Q: Which surface of the target, a histidine phosphatase family protein from Leeia, does this minibinder cover?

A: A mainly helical patch and its neighbouring loops, where small alanines lie among tyrosines, glutamates and arginines. Nothing here is measured: the structures and all effects on binding are a model's predictions.

Q: Here is the target: MNLSTLPADATRLCLIRHGETDWNLARRLQGQTDIPLNATGLEQAEALARGFPAVAVDALYCSDLQRARQTAAPLLARLACAQRLSPALREQHFGIFQGHTYAEMAEQQPELYARYRARDPQWEIPQGESIQRFYDRVTQAFDAMAMQHRGQTLVVVTHGGVLDMLWRHAHAYPLSALRQVEIPNAAFNWVSWHQGRWQVEHWAVQDHLAAALDELT

And the 93-residue starting binder: DRIEYRIAREFDFSDEEEQEEFREYLREQAGDEDDDEDLDEQDREDLEAISVVLERKGPAAALPVLYLLLKIQSKGYSPRFVRQAAREIRRAM

Here is the predicted structure of the unmutated complex.
């Protein structure tokens, strides 16, 4: 893998979306519901540990939800570095929509479904987070992490929405716009931070995977 | 004035007269023309959701979903989206 040379005080991060779950397959919004990996997701966790490049990693940060922890476990065993669990790395809280497909949301709550699909970043999902609050939580956590680890390389195991928010942050891409990038389960997404600026180095690296699902679109 | 803007600002779906205006609008949109325009990902997801609601609960349940999507929009749905949704609902009526 061809990682560029960075300034000595830059932070490099490998971001990983957790492996597949049954709710990924069913296209059910998971949010902060603590759904475990399915059998494919467990295989993806093993595969990413085998395929992770020979780079020194100073720490592994992980969402505290079990699907992320399960994904990180084989790699963490290989790296022998400290694991740091953070609820700030959780998926968007989808509130009343958690556990539902789009058709179920449309059938049961048509007005709230339409408000959700309007993509107003300020609209608060009942019992959940607006896109804007989710973005602020994620970017504050990543900015703090990057500043704390200048000159270091991190692994971060988290969720698809979290990766989307960081990608938008790095590109100044509007929160109301449709997602522009693929975020496969268990792929590697390399980013760097230097003096307050985020840059994407390599995105959706999946040579280590037989197949990956991305249902976030 | 595009009807999507009228729907978002002027129609109240609880109003029988507005409901009938919306049904007439949909009849006009379901015309004979095939459209090769590509739908974006959100359009496709919303059409799929409408189709499932149609199948499970019928047009009386699906019609308000389409109306509300058009009324409460920020991204703007394409004319192709409206035509396809209107055709599906009309066929189910």
């Amino acid at each position: 893998m061809n990682l560029s040379t960075l300034p000595a005080d830059a932070t490099r991060l490998c971001l990983i979306r957790h492996g597949e779950t049954d709710w990924n397959l069913a296209r059910r919004l998971q949010g902060q519901t603590d759904i475990p990996l399915n059998a494919t997701g467990l295989e993806q966790a093993e595969a990413l540990a085998r395929g992770f490049p020979a780079v020194a990693v100073d720490a592994l940060y992980c969402s505290d939800l079990q699907r992320a922890r399960q994904t990180a476990a084989p790699l963490l065993a290989r790296l022998a570095c400290a694991q740091r669990l953070s609820p700030a790395l959780r998926e968007q809280h989808f509130g009343i929509f958690q556990g539902h497909t789009y058709a179920e949301m449309a059938e049961q709550q048509p007005e709230l479904y339409a408000r959700y699909r309007a993509r107003d970043p300020q609209w608060e999902i009942p019992q959940g987070e607006s896109i804007q609050r989710f973005y602020d939580r994620v970017t504050q956590a990543f900015d703090a992490m990057a500043m704390q680890h200048r000159g270091q390389t991190l692994v971060v195991v988290t969720h698809g929405g979290v990766l989307d928010m960081l990608w938008r942050h790095a590109h100044a891409y509007p929160l109301s716009a449709l997602r522009q990038v693929e975020i496969p389960n268990a792929a590697f997404n390399w980013v760097s931070w230097h003096q307050g600026r985020w840059q994407v180095e390599h995105w959706a690296v999946q040579d280590h995977l037989a197949a990956a699902l991305d249902e976030l679109t | 004035d595009r009807i999507e803007y009228r729907i978002a600002r002027e129609f109240d779906f609880s109003d029988e007269e507005e409901q009938e205006e919306f049904r007439e609008y949909l009849r006009e949109q379901a015309g004979d023309e095939d459209d090769d325009e590509d739908l974006d990902e959100q359009d496709r997801e919303d059409l799929e959701a409408i189709s499932v609601v149609l199948e499970r609960k019928g047009p009386a349940a699906a019609l308000p979903v389409l109306y509300l999507l058009l009324k409460i929009q920020s991204k703007g749905y394409s004319p192709r989206f409206v035509r396809q949704a209107a055709r599906e609902i009309r066929r189910a009526m």

Each variant changes the best binder so far, which I call the parent. Changed residues are always the binder's, and the partners they touch are the target's.

The first change is D46→S, in helix 2. D46 hydrogen-bonds to Y113 and lies against R117, forming a salt bridge. Is it correct to say this variant outperforms the parent?

A: No, it is predicted to underperform by a wide margin, and the parent stays. The variant cannot be placed reliably on the target. Serine is shorter and uncharged, so it presumably cannot replace a carboxylate that engages both tyrosine and arginine.

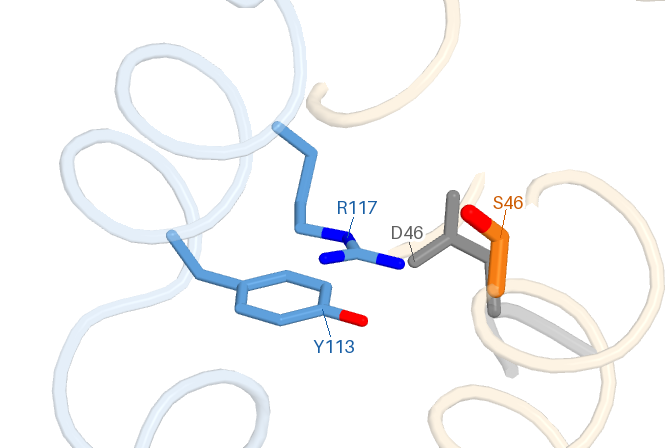
D46→S overlaid on the parent's pose near Y113 and R117, with the old side chain gray, the new one orange and target residues blue. These views use one predicted model apiece and draw its polar contacts as dashes; a bond that most other predictions lack is treated as absent in the text.

Q: Q42, in helix 2, touches R117 and L178 and hydrogen-bonds to the backbone of R117. What's the binding outcome of Q42→Y?

A: A predicted improvement, making this the new parent. Y42 keeps those contacts and adds a hydrogen bond from its own backbone to R117, although binder D40 loses touch with L178. The ring probably offers a broad, firm surface to the leucine and the arginine's hydrocarbon stem.

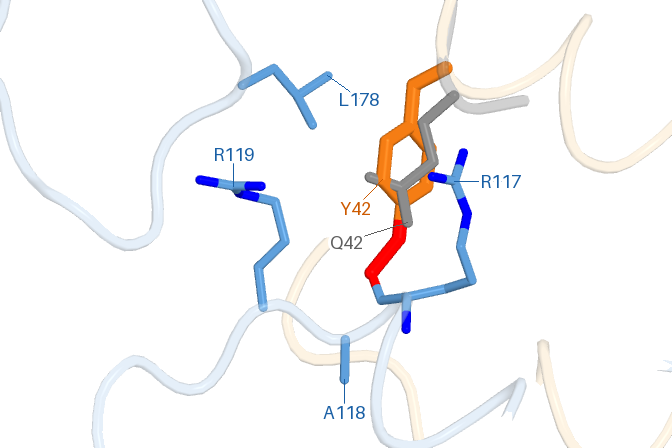
Q42→Y beside target R117, A118, R119 and L178.

Q: D46 holds Y113 and R117, V53 meets A103 and E107, L69 in helix 3 covers Y113, A114 and R117, and loop residue S74 hydrogen-bonds to the backbone of A118. Could D46→W, V53→W, L69→W and S74→V together boost binding?

A: No, they are expected to reduce it sharply, so they are dropped. No convincing complex emerges. Three tryptophans may overcrowd the interface while two polar anchors disappear, but the blame cannot be divided.

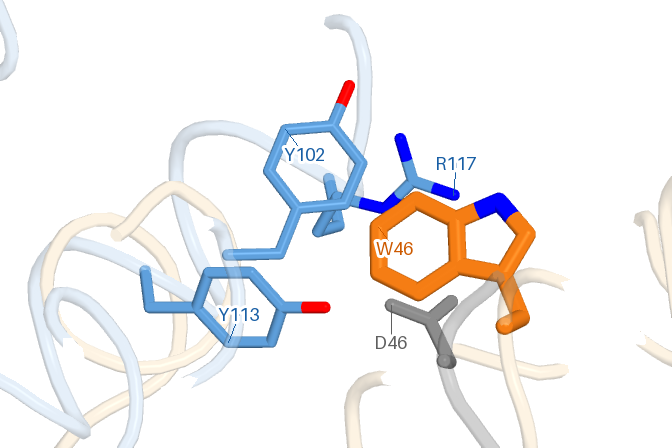
D46→W on the parent's pose, with target Y102, Y113 and R117.

Q: Y42 engages R117 and L178, R56 in helix 2 grazes E104, and loop residue K75 rests on L178. Tell me what Y42→I, R56→Y and K75→I do to affinity.

A: They lower predicted affinity greatly and are discarded. The binder's position becomes uncertain. Losing the ring at 42 or the two positive charges could matter, though neither is tested alone.

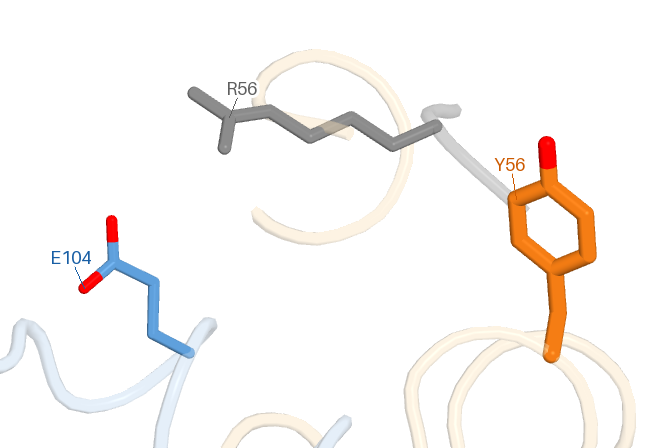
R56→Y on the parent's pose, near target E104.

Q: Q84, in helix 4, has no lasting contact with the target. Does Q84→R favour binding or disfavour it?

A: It favours binding in the prediction and is carried forward. R84 makes no lasting contact either, so the interface does not explain the gain.

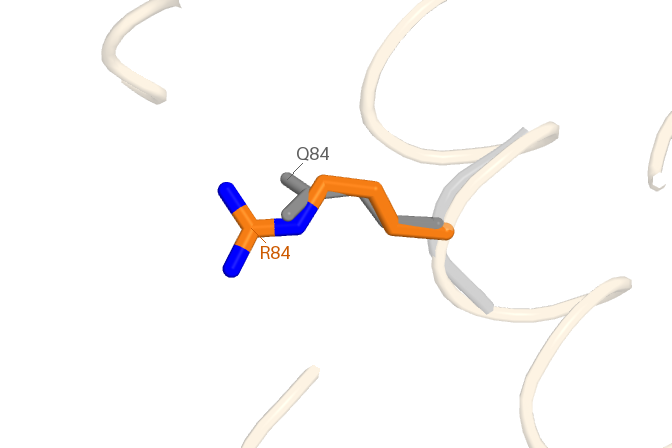
Q84→R, with no target residue close enough to show.

Q: In helix 2, E48 brushes target R27 and V52 touches A103. In helix 3, I72 lies against A114 and R115. What would you expect E48→Q, V52→I and I72→L to do to binding strength, if anything?

A: They are predicted to weaken it greatly, so the parent stands. All three new residues keep the same partners, leaving the loss unexplained. Altered shape or the missing charge might contribute.

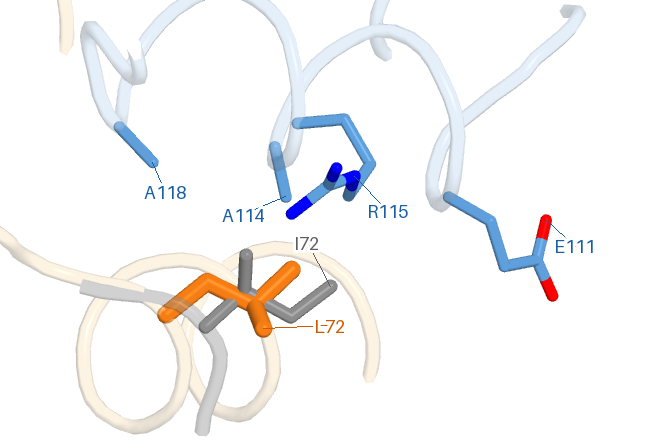
I72→L among target E111, A114, R115 and A118.

Q: Along helix 2, E45 touches Y102 and forms a salt bridge with R117, A49 meets Y102 and A103, V52 meets A103, and V53 meets A106 and E107. Does a variant with E45→R, A49→V, V52→R and V53→T outperform the parent?

A: No, it is predicted to do far worse and is set aside. It finds no dependable binding position. Reversing the charge at 45 may repel the target's arginines, and larger residues at 49 and 52 may obstruct the approach.

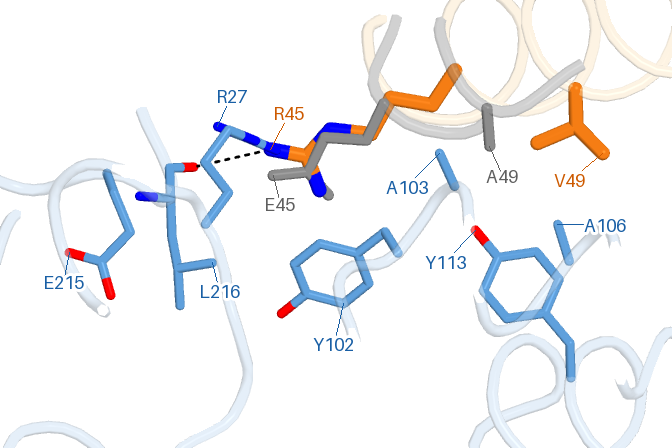
A49→V and E45→R near target R27, Y102, A103 and Y113.

Q: E17 in helix 1 and E41 in helix 2 have no regular partners. I72 touches A114 and R115, and S74 bonds to the backbone of A118. What's the outcome of E17→D, E41→D, I72→Y and S74→T?

A: An improvement in predicted binding, and all four join the parent. Y72 keeps the isoleucine's contacts and also reaches E111, with a hydrogen bond. T74 preserves the bond to A118, D41 just reaches T217, and D17 stays clear. Binder E45 loses its salt bridge to R117. Tyrosine plausibly suits this mix of nonpolar surface and carboxylate, but its share is not isolated.

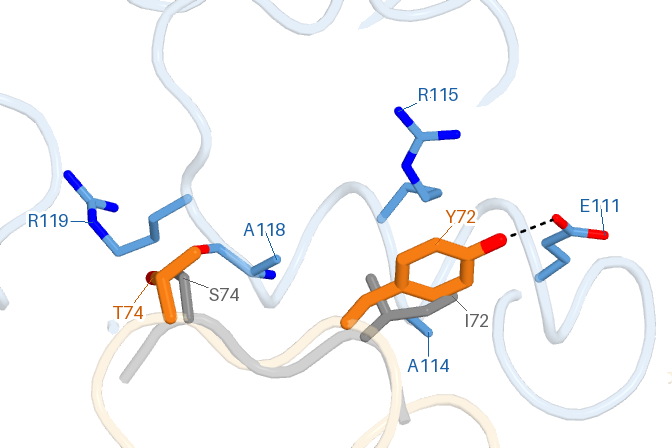
I72→Y and S74→T beside target E111, A114, R115 and A118.

Q: A60, in helix 3, has no consistent target contact. Could A60→G boost binding?

A: No, it is predicted to weaken binding and is not kept. G60 also lacks a partner, so any cause seems indirect. Glycine's flexibility may loosen the helix.

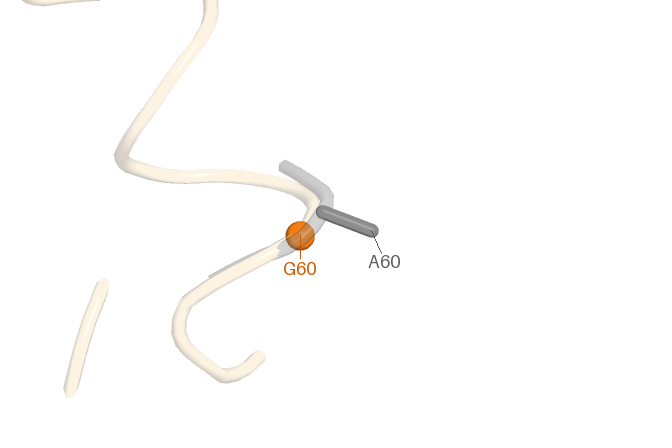
A60→G, with no target residue near enough to draw.

Q: E45 now pairs with target R27 and touches Y102. A49 meets Y102 and A103, V52 meets A103, and L68 in helix 3 covers P110 and E111. What do E45→N, A49→G, V52→A and L68→R do to affinity?

A: They lower it steeply in the model, and the parent remains. No trustworthy arrangement appears. Together they remove a salt bridge, trim nonpolar surface and replace a leucine with a charge, any of which could hurt.

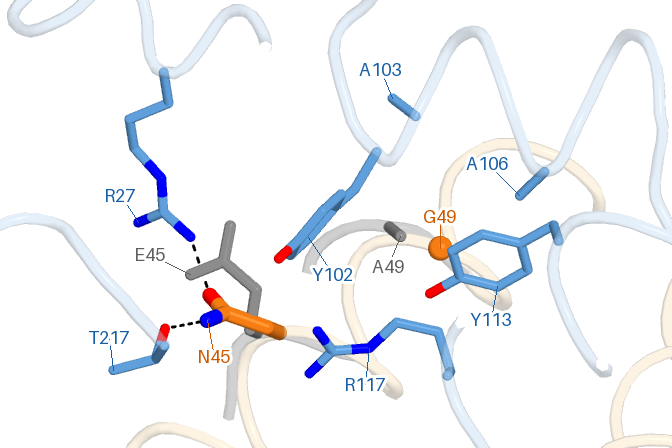
E45→N and A49→G near target R27, Y102, A103 and R117.

Q: K57, in helix 2, lies against E107 and forms a salt bridge with it. Does K57→R favour binding or disfavour it?

A: Neither, the prediction suggests, so lysine stays. R57 makes the same contacts, and binder E45 regains its bridge to R117. Either positive side chain appears to serve here.

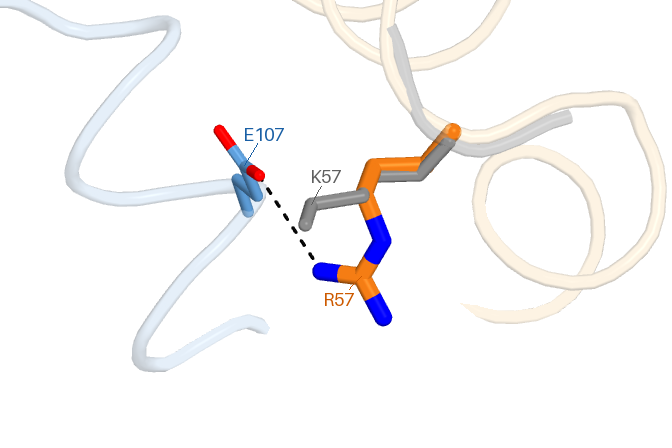
K57→R beside target E107.

Q: The binder's F11, in a loop, and its R23 and R27, in helix 1, have no sustained target contacts. What would you expect from F11→Y, R23→L and R27→E?

A: Stronger predicted binding, and this variant becomes the parent. None of the new residues settles against the target, so contacts offer no explanation. An effect on the binder's fold or overall charge is possible.

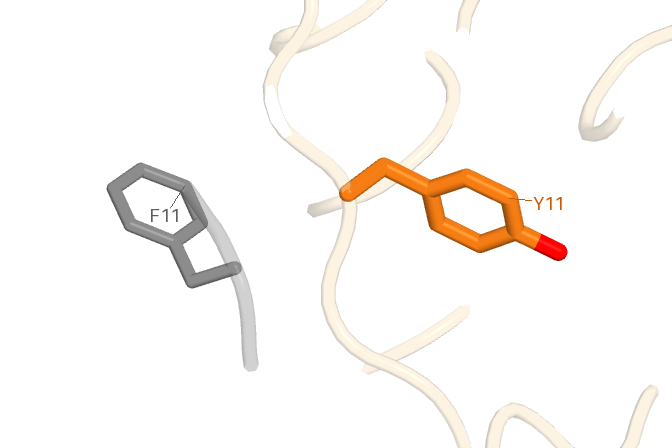
F11→Y, with the old binder overlaid on the new pose and no target residue close enough to show.

Q: L68 covers P110 and E111. Is it correct that L68→I outperforms the parent?

A: No, its predicted binding is far poorer, so leucine stays. I68 touches the same pair, but binder V53 loses A106, V65 loses Y113, and T74 no longer nestles against A118. Isoleucine branches closer to the backbone, which may shift how the helices sit.

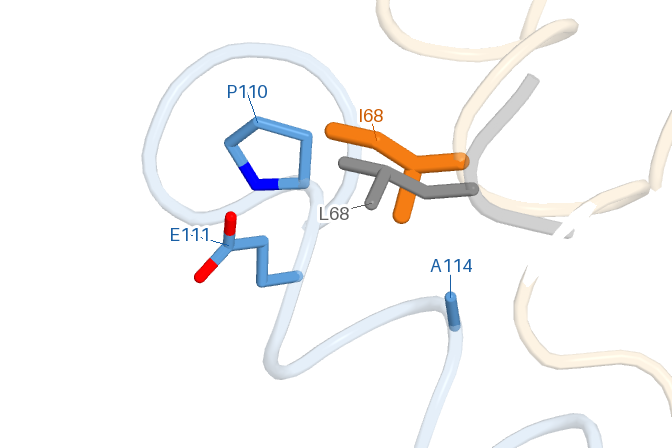
L68→I beside target P110, E111 and A114.

Q: D41 skims T217, D46 holds Y113 and R117, A49 meets Y102 and A103, and V65 in helix 3 touches A106 and Y113. What's the outcome of D41→L, D46→L, A49→M and V65→W?

A: A large predicted reduction, and none is retained. The model cannot settle on a complex. Losing D46 may suffice, as with serine, and the added bulk at 49 and 65 could compound it.

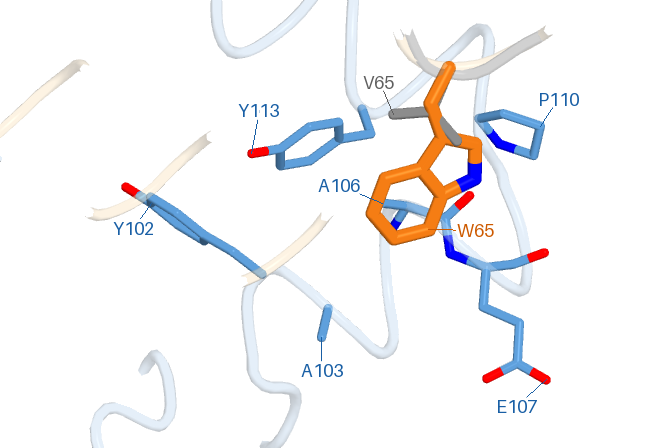
V65→W on the parent's pose, near target Y102, A106, P110 and Y113.

Q: Y42 hydrogen-bonds with R117 and touches it, R119 and L178. E45 pairs with target R27 and touches Y102, while K75 now rests on S176. Could Y42→M, E45→Q and K75→E boost binding?

A: No, predicted binding stays about level, and the parent is unchanged. M42 keeps its backbone bond to R117 and still touches R117 and L178, but loses R119 and the other bond. Q45 keeps Y102 and trades the salt bridge for hydrogen bonds to R117 and the backbone of L216. E75 hydrogen-bonds to S176 and touches A177, and binder D41 settles against T217. Gains and losses may cancel.

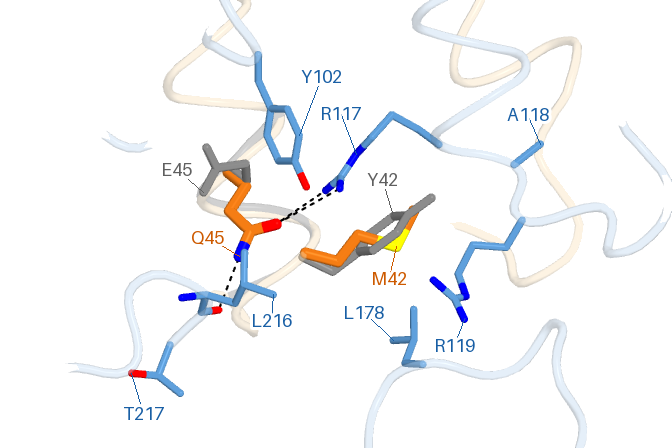
Y42→M and E45→Q among target Y102, R117, L178 and L216.

Q: A49 sits against Y102 and A103. Tell me what A49→Q does to affinity.

A: It lowers predicted affinity greatly, so alanine stays. Q49 adds contact with Y113 and a hydrogen bond to the backbone of A103, but binder D46 fits less closely against R117, as does T74 against A118. The longer side chain probably wedges the surfaces apart, costing more than its new contacts bring.

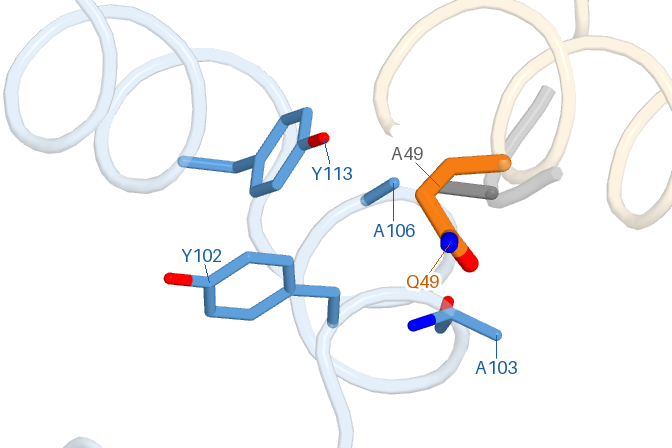
A49→Q among target Y102, A103, A106 and Y113.

Q: V53 touches A106 and E107. Does V53→M favour binding or disfavour it?

A: It disfavours binding in the model and is dropped. M53 retains E107 but loses A106, suggesting that compact valine fits this spot better than a long, flexible chain.

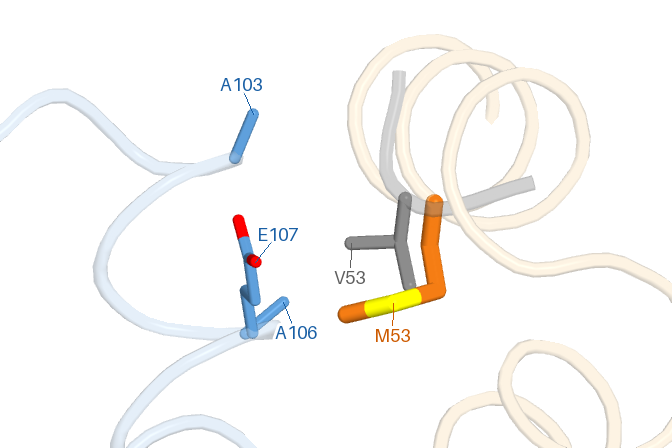
V53→M near target A103, A106 and E107.

Q: Which design is best overall?

A: The current parent, carrying F11→Y, E17→D, R23→L, R27→E, E41→D, Q42→Y, I72→Y, S74→T and Q84→R. Its predicted binding is far better than the starting design's, with a confidently modelled interface.

Its sequence is: DRIEYRIAREYDFSDEDEQEEFLEYLEEQAGDEDDDEDLDDYDREDLEAISVVLERKGPAAALPVLYLLLKYQTKGYSPRFVRRAAREIRRAM

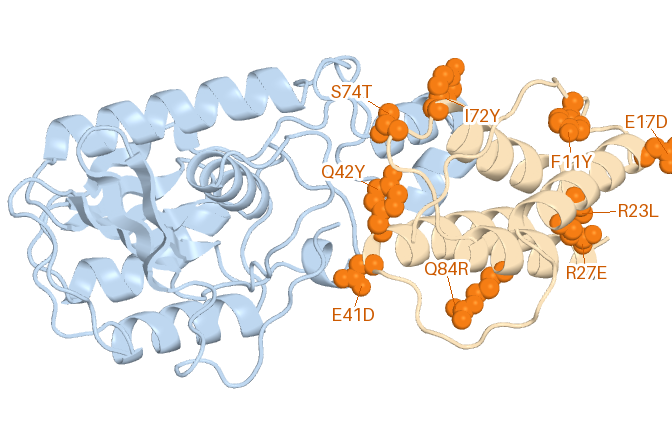
The final complex, with the target pale blue, the binder pale orange and side chains that differ from the start as orange spheres.

Q: What does this target want from a binder?

A: The predictions favour polar anchors around a closely fitted nonpolar centre. Binder D46 supplies a carboxylate for target Y113 and R117, and every variant replacing it fares much worse. Binder Y42 covers target R117, R119 and L178.

In the centre, the favoured binder has tiny A49 against target Y102 and A103, compact valines at 52, 53 and 65 over A103, A106 and Y113, and leucines at 68 and 69 along P110, Y113 and A114.

Around the edge, binder R56 and K57 offer positive charge to target E107, and arginine also serves at 57. Binder Y72 bonds to target E111 and T74 to the backbone of A118, though these two were only introduced within a group. Binder positions 45 and 75 seem more adaptable.

The predictions argue against removing the carboxylate at 46, enlarging 49, lengthening 53, swapping leucine for isoleucine at 68 or putting glycine at 60. They favour preserving the fit of both helices over adding a contact that disturbs it.